# Mutating a nanobody against CueR

The target is the HTH-type transcriptional regulator CueR from Alphaproteobacteria.

Target sequence: MNIGEAAKKSNLPIKTVRFYSDIGLINPKTNENSNYRIFTNQDIEKLLFVGKARKFNFSIEECRELLSLYENRTRSSSEVKKLTLKKIDEIDQKMSELNSLKKELSRVAKSCSGDQRPECPIIGFLANKEN

Starting nanobody, numbered sequentially along the chain: EVQLVESGGGVVQPGRSLRLSCAASGFSISLADMHWVRQAPGKGLEWIGNINSFGSTSYNPSLKSLVTISRDDSTNTLYLQMNSLRAEDTAIYYCAREPNPFVYDPDDDDDDDYWGKGTLVTVSS

Here is the predicted structure of the unmutated complex.
Amino acid sequence: MNIGEAAKKSNLPIKTVRFYSDIGLINPKTNENSNYRIFTNQDIEKLLFVGKARKFNFSIEECRELLSLYENRTRSSSEVKKLTLKKIDEIDQKMSELNSLKKELSRVAKSCSGDQRPECPIIGFLANKEN
Amino acid sequence: EVQLVESGGGVVQPGRSLRLSCAASGFSISLADMHWVRQAPGKGLEWIGNINSFGSTSYNPSLKSLVTISRDDSTNTLYLQMNSLRAEDTAIYYCAREPNPFVYDPDDDDDDDYWGKGTLVTVSS
Repeated sequence: MNIGEAAKKSNLPIKTVRFYSDIGLINPKTNENSNYRIFTNQDIEKLLFVGKARKFNFSIEECRELLSLYENRTRSSSEVKKLTLKKIDEIDQKMSELNSLKKELSRVAKSCSGDQRPECPIIGFLANKEN
Repeated sequence: EVQLVESGGGVVQPGRSLRLSCAASGFSISLADMHWVRQAPGKGLEWIGNINSFGSTSYNPSLKSLVTISRDDSTNTLYLQMNSLRAEDTAIYYCAREPNPFVYDPDDDDDDDYWGKGTLVTVSS
């Protein structure tokens, strides 16, 4: 099936399906003369799999590893669990960073007097157009 | 309007290092998954690596020891550091923004905003 049909069946945008193919995450066969990609039902299953994994922020390398385990008849569920626990740990680290940001915003809010003065540290902080 | 402009390419001697830049506009690179991809003459695309919105990097295992991806959020610029360059590293180097199927609606996309125009690196004595 062509890339348009593959995108529909995998519930992914065509640009996403093309990108995953361009970077070699999914390897459909190519017509030798036209360079049009030919997707199989197995390729659609891989696209659905990868789409979900990227939703949970698995890296491209982690997606390659997960695909390898998915395709292996003797795959170990412990290997998949290990990758998942690593991702949970990464999420925990990001939660800690967000908590630190929350504490900083709380300090900026406390520094605002809440009177009629036109200057407010909260507004100054939020109005910054640069990163 | 999304734009990606690569720079820093040129002719370099084998064994040397080179740092490529990708200036992004129209979006914040800190909110996107950004990639480096290369294409050697007469070859297909080769994925080099990426940096995600959390700042975590991953790399093509065959290139992992030779490349480093970083970004500067204050200048909205993506970088590729390449070390110990070889003749087979001669290629056009592209930066790319990964489409995000969960944050953006496909009808909000512009087909031309995935990739930069590329910068040529020639490794030659």

Everything said here about structures and binding comes from computational prediction, and none of it is measured.

## H35M

H35, in the nanobody's CDR1, rests against the target's F19 and I60. This design replaces its ring with the flexible side chain of methionine.

It ranks far worse than the starting design, which remains the lead. The complex cannot be modelled with confidence, so there are no new contacts to interpret. Methionine would seem to suit two hydrophobic neighbours, and the result suggests that the flat shape or polar nitrogens of histidine matter here.

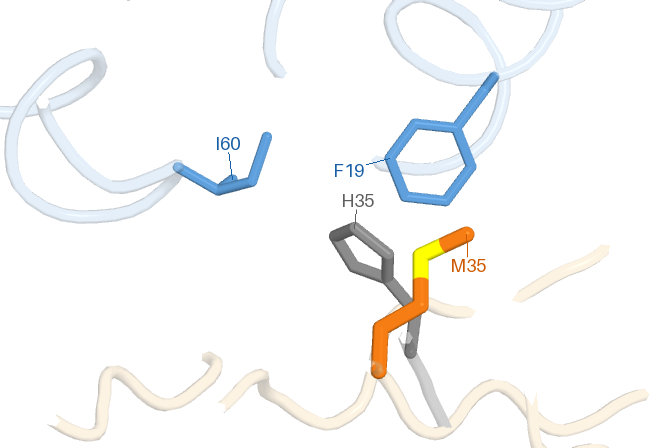
H35M beside target F19 and I60, with the old side chain in gray, the new one in orange and target residues in blue. Here and below, any dashes link polar atoms that lie close in one sampled model; the text counts only contacts that most of the models share.

## F54D

In CDR2, F54 lies against the target's N57 and K94. Aspartate exchanges the aromatic ring for a small, negatively charged group.

The mutation is predicted to be neutral and is not kept. D54 forms a hydrogen bond to N57 and a salt bridge with K94. Elsewhere, binder N52 gains a hydrogen bond to target R54, and binder A96 meets target F19. The polar bonds may only repay the loss of the ring and the cost of taking a charge out of water.

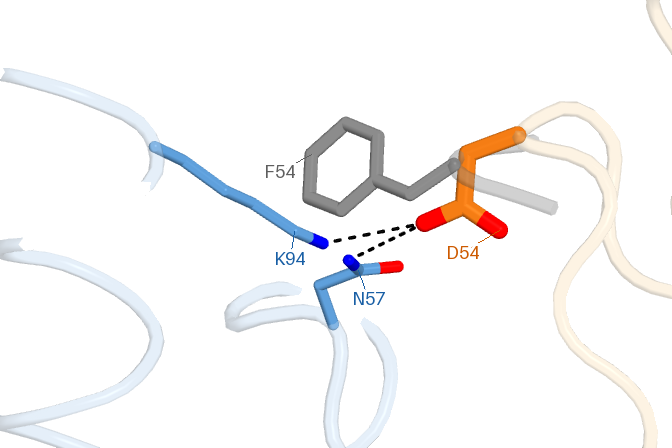
F54D with target residues N57 and K94.

## T57A

The binder's T57, also in CDR2, makes no consistent contact with CueR. Alanine removes its hydroxyl and its branching.

The design ranks about level with the start, so threonine stays. A57 makes no steady contact either, which suggests that this side chain contributes little to the interface.

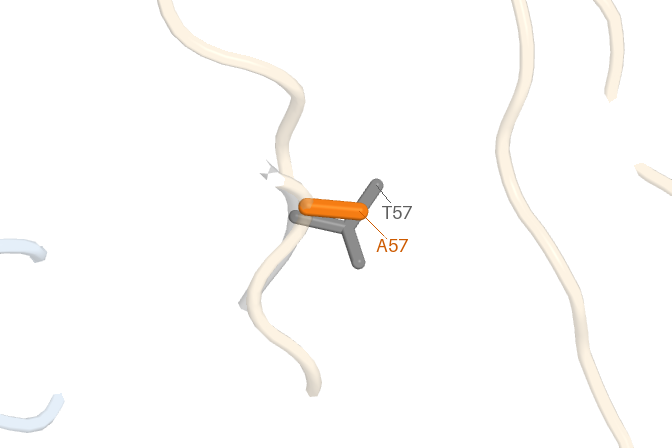
T57A, with no target residue near enough to be drawn.

## S58D

S58 in CDR2 only grazes the target's S59, I60 and E61, where a loop runs into a helix. Aspartate reaches slightly farther and carries a charge.

Predicted affinity is higher, and this design becomes the current lead. D58 packs against S59 and E61 and forms hydrogen bonds to S59 and to the backbone of I60 and E61. Backbone NH groups at the start of a helix lack partners within it, so the carboxylate probably acts as a cap. That would explain why an acid is welcome beside a glutamate.

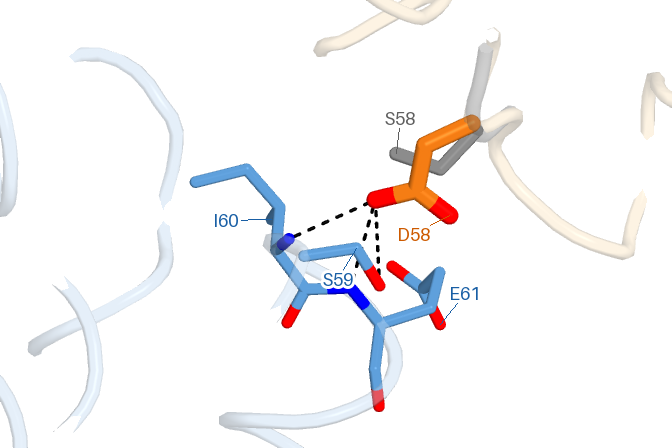
S58D with target residues S59, I60 and E61.

## P101Q

In the current lead, P101 of CDR3 sits against the target's P13. Glutamine frees the backbone and adds a long polar side chain.

The ranking hardly moves, and proline is retained. Q101 contacts target L12, G51 and K55, with hydrogen bonds to Y20 and the backbone of G51. A more flexible loop may offset these gains, though the contacts alone do not explain the tie.

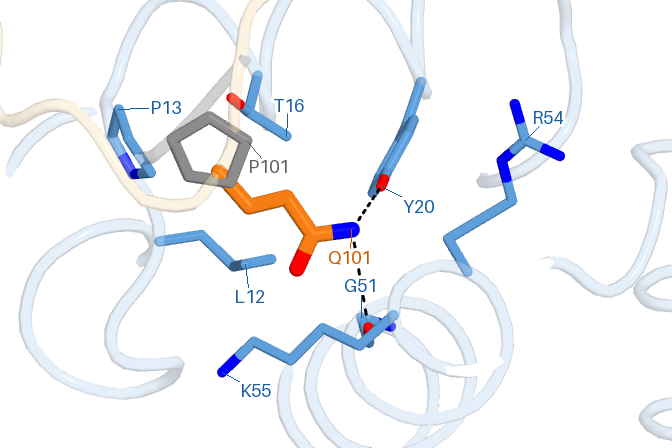
P101Q among target residues L12, P13, T16, Y20, G51, R54 and K55.

## P99D

P99, another CDR3 proline, lies on a target helix against K15, T16 and F19. The mutation puts an acid near that lysine.

It is predicted to be deleterious and is dropped. The nanobody shifts, leaving D99 only brushing target P13, K15 and T16. Binder E98 gains a hydrogen bond to target Y20, but binder P101 loses its contact with P13 and binder D113 its salt bridge with K15. Proline probably supplies both a nonpolar surface and a loop shape that aspartate cannot reproduce.

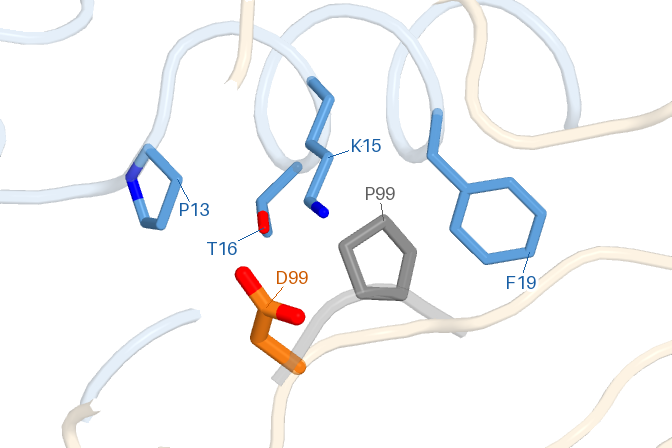
P99D with target residues P13, K15, T16 and F19.

## N50W

N50 of CDR2 makes only marginal contact with the target's R54. Tryptophan puts a much larger side chain in its place.

This design ranks worse than the current lead, so N50 stays. W50 does pack against target R54, N57, F58 and S59. However, binder D58 loses its hydrogen bonds to the backbone of I60 and E61, stops packing against E61, and ends up near the like charge of target E62. The added bulk seems to disturb an interaction worth more than the new packing.

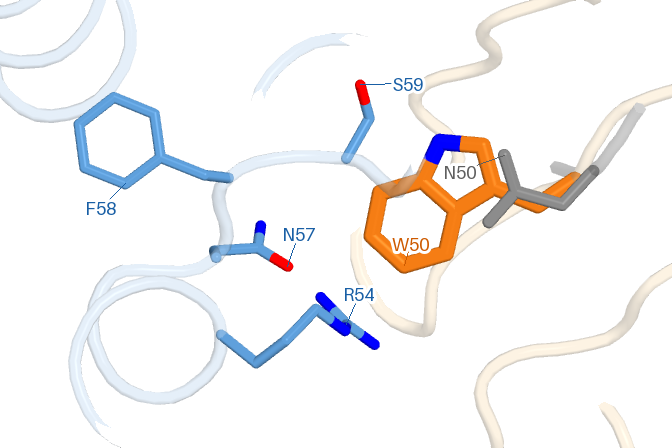
N50W with target residues R54, N57, F58 and S59.

## Y114D

Y114, at the end of CDR3, leans on the target's K15 and F19 and forms a hydrogen bond to D22. Aspartate removes the ring and adds another acid to an already acidic loop.

The mutation is predicted to be beneficial and joins S58D in the current lead. D114 itself touches K15 only lightly in this model, but contacts change along the loop. Binder P101 moves from target P13 to K55, binder Y104 and D109 reach target N11 and I14 respectively, and binder D113 loses its salt bridge with K15. The benefit may come from this rearrangement, or from more negative charge near the target's K15 and R18.

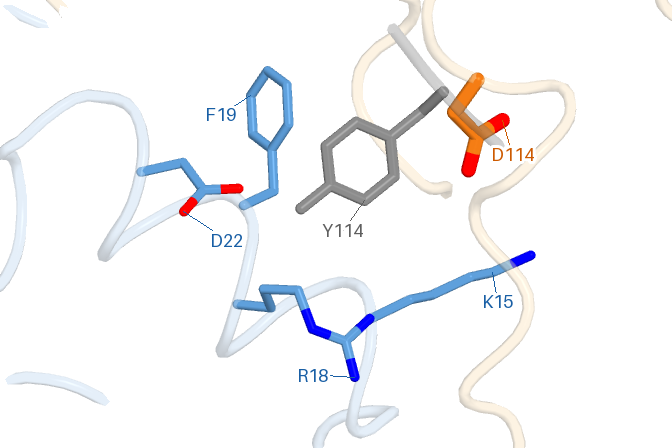
Y114D with target residues K15, R18, F19 and D22.

## P101Q with Y114D present

Binder P101 now rests against the target's K55, and glutamine is tried in this new setting.

Once more the effect is predicted to be neutral, and the current lead keeps proline. Q101 contacts target L12, G51 and K55 and bonds to the G51 backbone, while binder Y104 loses touch with target N11. In both backgrounds, extra contacts at this position bring no clear predicted gain.

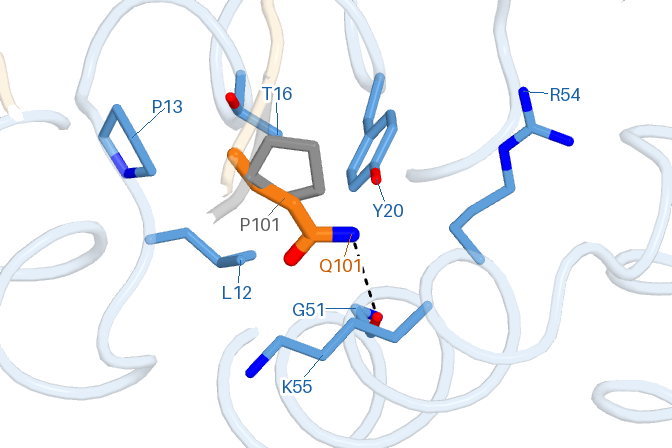
P101Q in the Y114D background, with target L12, P13, T16, Y20, G51, R54 and K55.

## N52D

N52 in CDR2 just reaches the target's N57. Aspartate has nearly the same shape but is negatively charged.

Predicted affinity is essentially unchanged, and the mutation is not carried forward. D52 has the same glancing contact with N57, and binder Y104 loses its contact with target N11. The charge forms no salt bridge, which may be why it adds nothing.

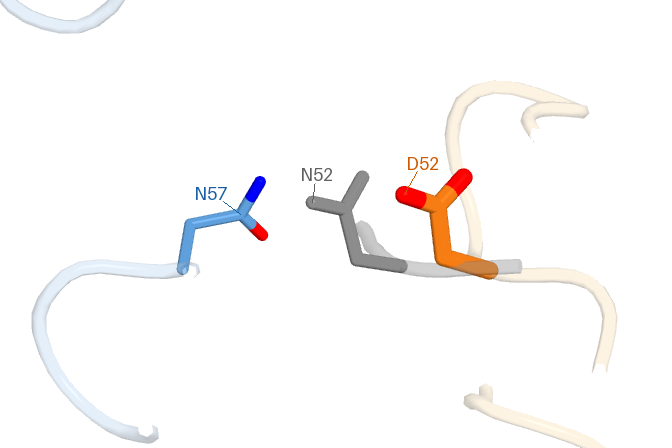
N52D beside target residue N57.

## E98K

E98 of CDR3 lies against the target's F19 and forms a salt bridge with R54. Lysine reverses its charge.

The design ranks far worse and is discarded. No reliable placement on the target emerges. The likely cause is that attraction to R54 turns into repulsion, at an arginine that also pairs with the binder's D33.

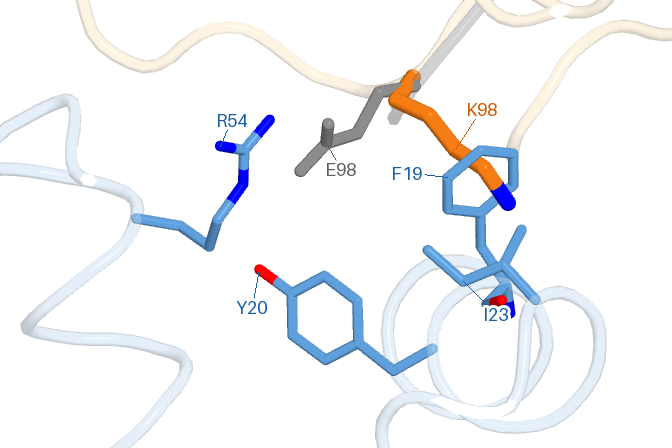
E98K laid onto the earlier design's pose, with target F19, Y20, I23 and R54.

## F54W

Binder F54 still contacts the target's N57 and K94. Tryptophan keeps the position aromatic and enlarges the ring system.

This design ranks better and becomes the current lead, carrying S58D, Y114D and F54W. W54 keeps both contacts and also reaches I91, on the same target helix as K94. Since aspartate only matches phenylalanine here, a ring does not appear essential, but one large enough to cover the hydrophobic I91 seems to add something.

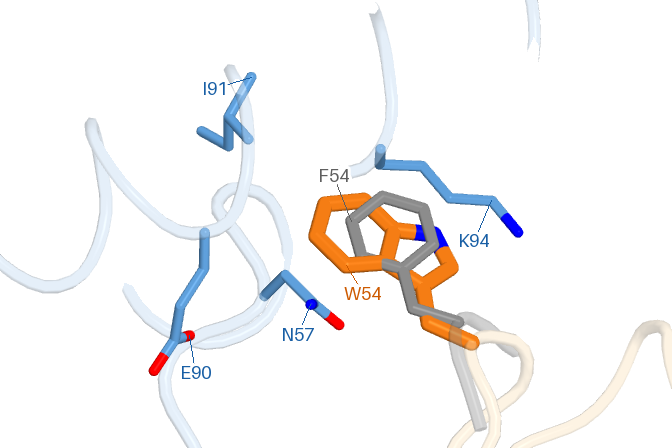
F54W with target residues N57, E90, I91 and K94.

## Y104V

In the current lead, Y104 of CDR3 lies over the target's L12 and P13. Valine is smaller, branched and has no hydroxyl.

The change is predicted to be neutral, so tyrosine remains. V104 contacts target P13 and K15, and binder P101 also meets P13. Binder D110 gains a backbone hydrogen bond to K15, while binder D111 shifts its packing from target R18 to K15. The loop appears to trade one set of contacts for another of similar value.

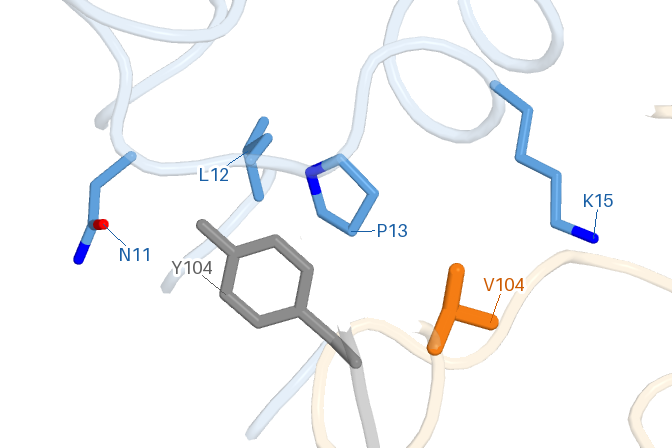
Y104V with target residues N11, L12, P13 and K15.

## E98R

This design returns to binder E98, with its contact to target F19 and its salt bridge to R54. Arginine is positive and offers a broad, flat group that can stack on rings.

Predicted affinity is far lower, and glutamate is kept. As with lysine, the prediction gives no trustworthy arrangement of the complex. Both results point to a need for negative charge opposite R54, although both replacements are also longer than glutamate, so crowding may contribute.

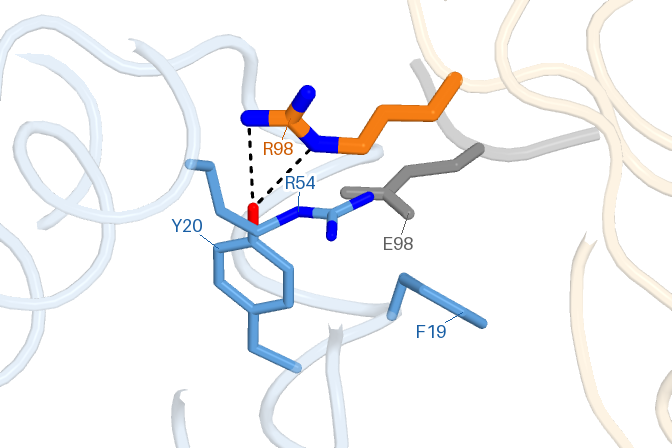
E98R with target residues F19, Y20 and R54.

## Y104L

Binder Y104, which covers the target's L12 and P13, is now changed to leucine, a nonpolar residue with more reach than valine.

The design ranks alongside the current lead and does not replace it. L104 keeps only the P13 contact, and binder D111 stops packing against target R18. With tyrosine, valine and leucine all comparable, modest nonpolar contact with P13 may be enough here.

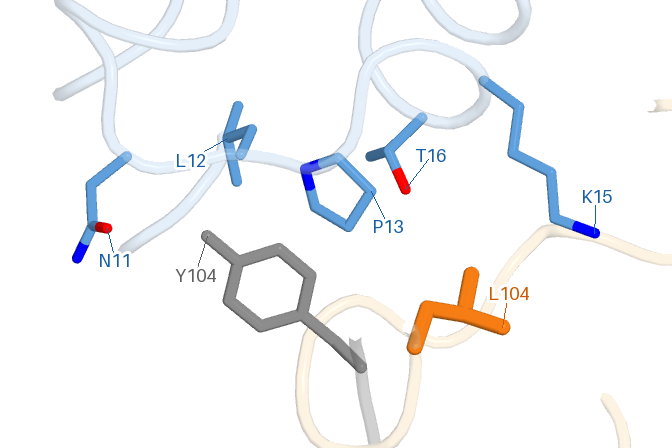
Y104L with target residues N11, L12, P13, K15 and T16.

## F102S

F102 in CDR3 rests against the target's K55. Serine replaces the ring with a small hydroxyl group.

Little changes in predicted affinity, and the current lead stands. S102 hardly reaches K55, which suggests that the ring's contact with this flexible lysine is worth little.

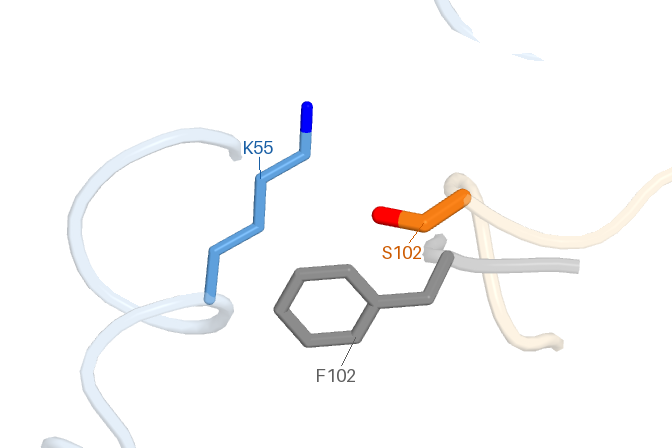
F102S beside target residue K55.

## The final design

The best design overall combines F54W, S58D and Y114D. It ranks far better than the start, and its interface is predicted with moderate confidence.

Final sequence: EVQLVESGGGVVQPGRSLRLSCAASGFSISLADMHWVRQAPGKGLEWIGNINSWGSTDYNPSLKSLVTISRDDSTNTLYLQMNSLRAEDTAIYYCAREPNPFVYDPDDDDDDDDWGKGTLVTVSS

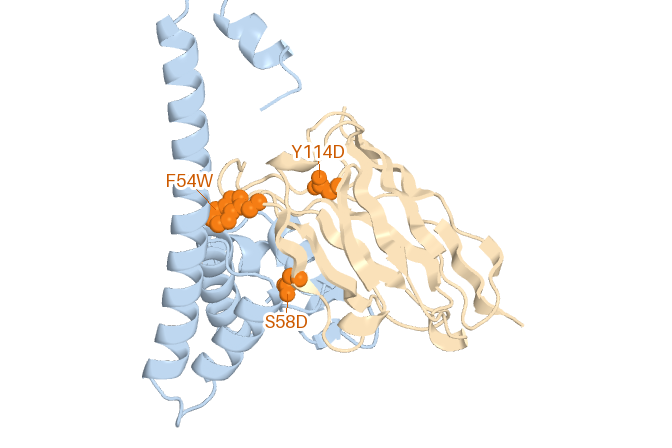
The whole final complex, with CueR in pale blue, the nanobody in pale orange and the side chains that differ from the start as orange spheres.

## What CueR wants from a binder

The predictions favor a binder that preserves the core around the target's F19 and R54. Binder H35, E98, P99 and W115 surround F19, while the acids D33 and E98 pair with R54. The framework residues L45 and W47 extend this surface over target D22, I23, I60 and E61, though their contributions are untested.

Beside that core, the models favor aspartate at binder position 58, where it bonds to the backbone of target I60 and E61, and tryptophan at position 54, where it reaches I91. They also favor aspartate over tyrosine at position 114, in an acidic CDR3 that faces a basic patch. In the final model, binder D108 and D114 form salt bridges with target K15, and D109 and D111 do so with R18.

Binder positions 52, 57, 101, 102 and 104 tolerate the substitutions tried without gaining from them. The predictions argue most strongly against a positive charge at position 98 and methionine at 35. They also disfavor aspartate in place of P99, and a residue as bulky as tryptophan at 50, which appears to cost D58 its hold on the target backbone.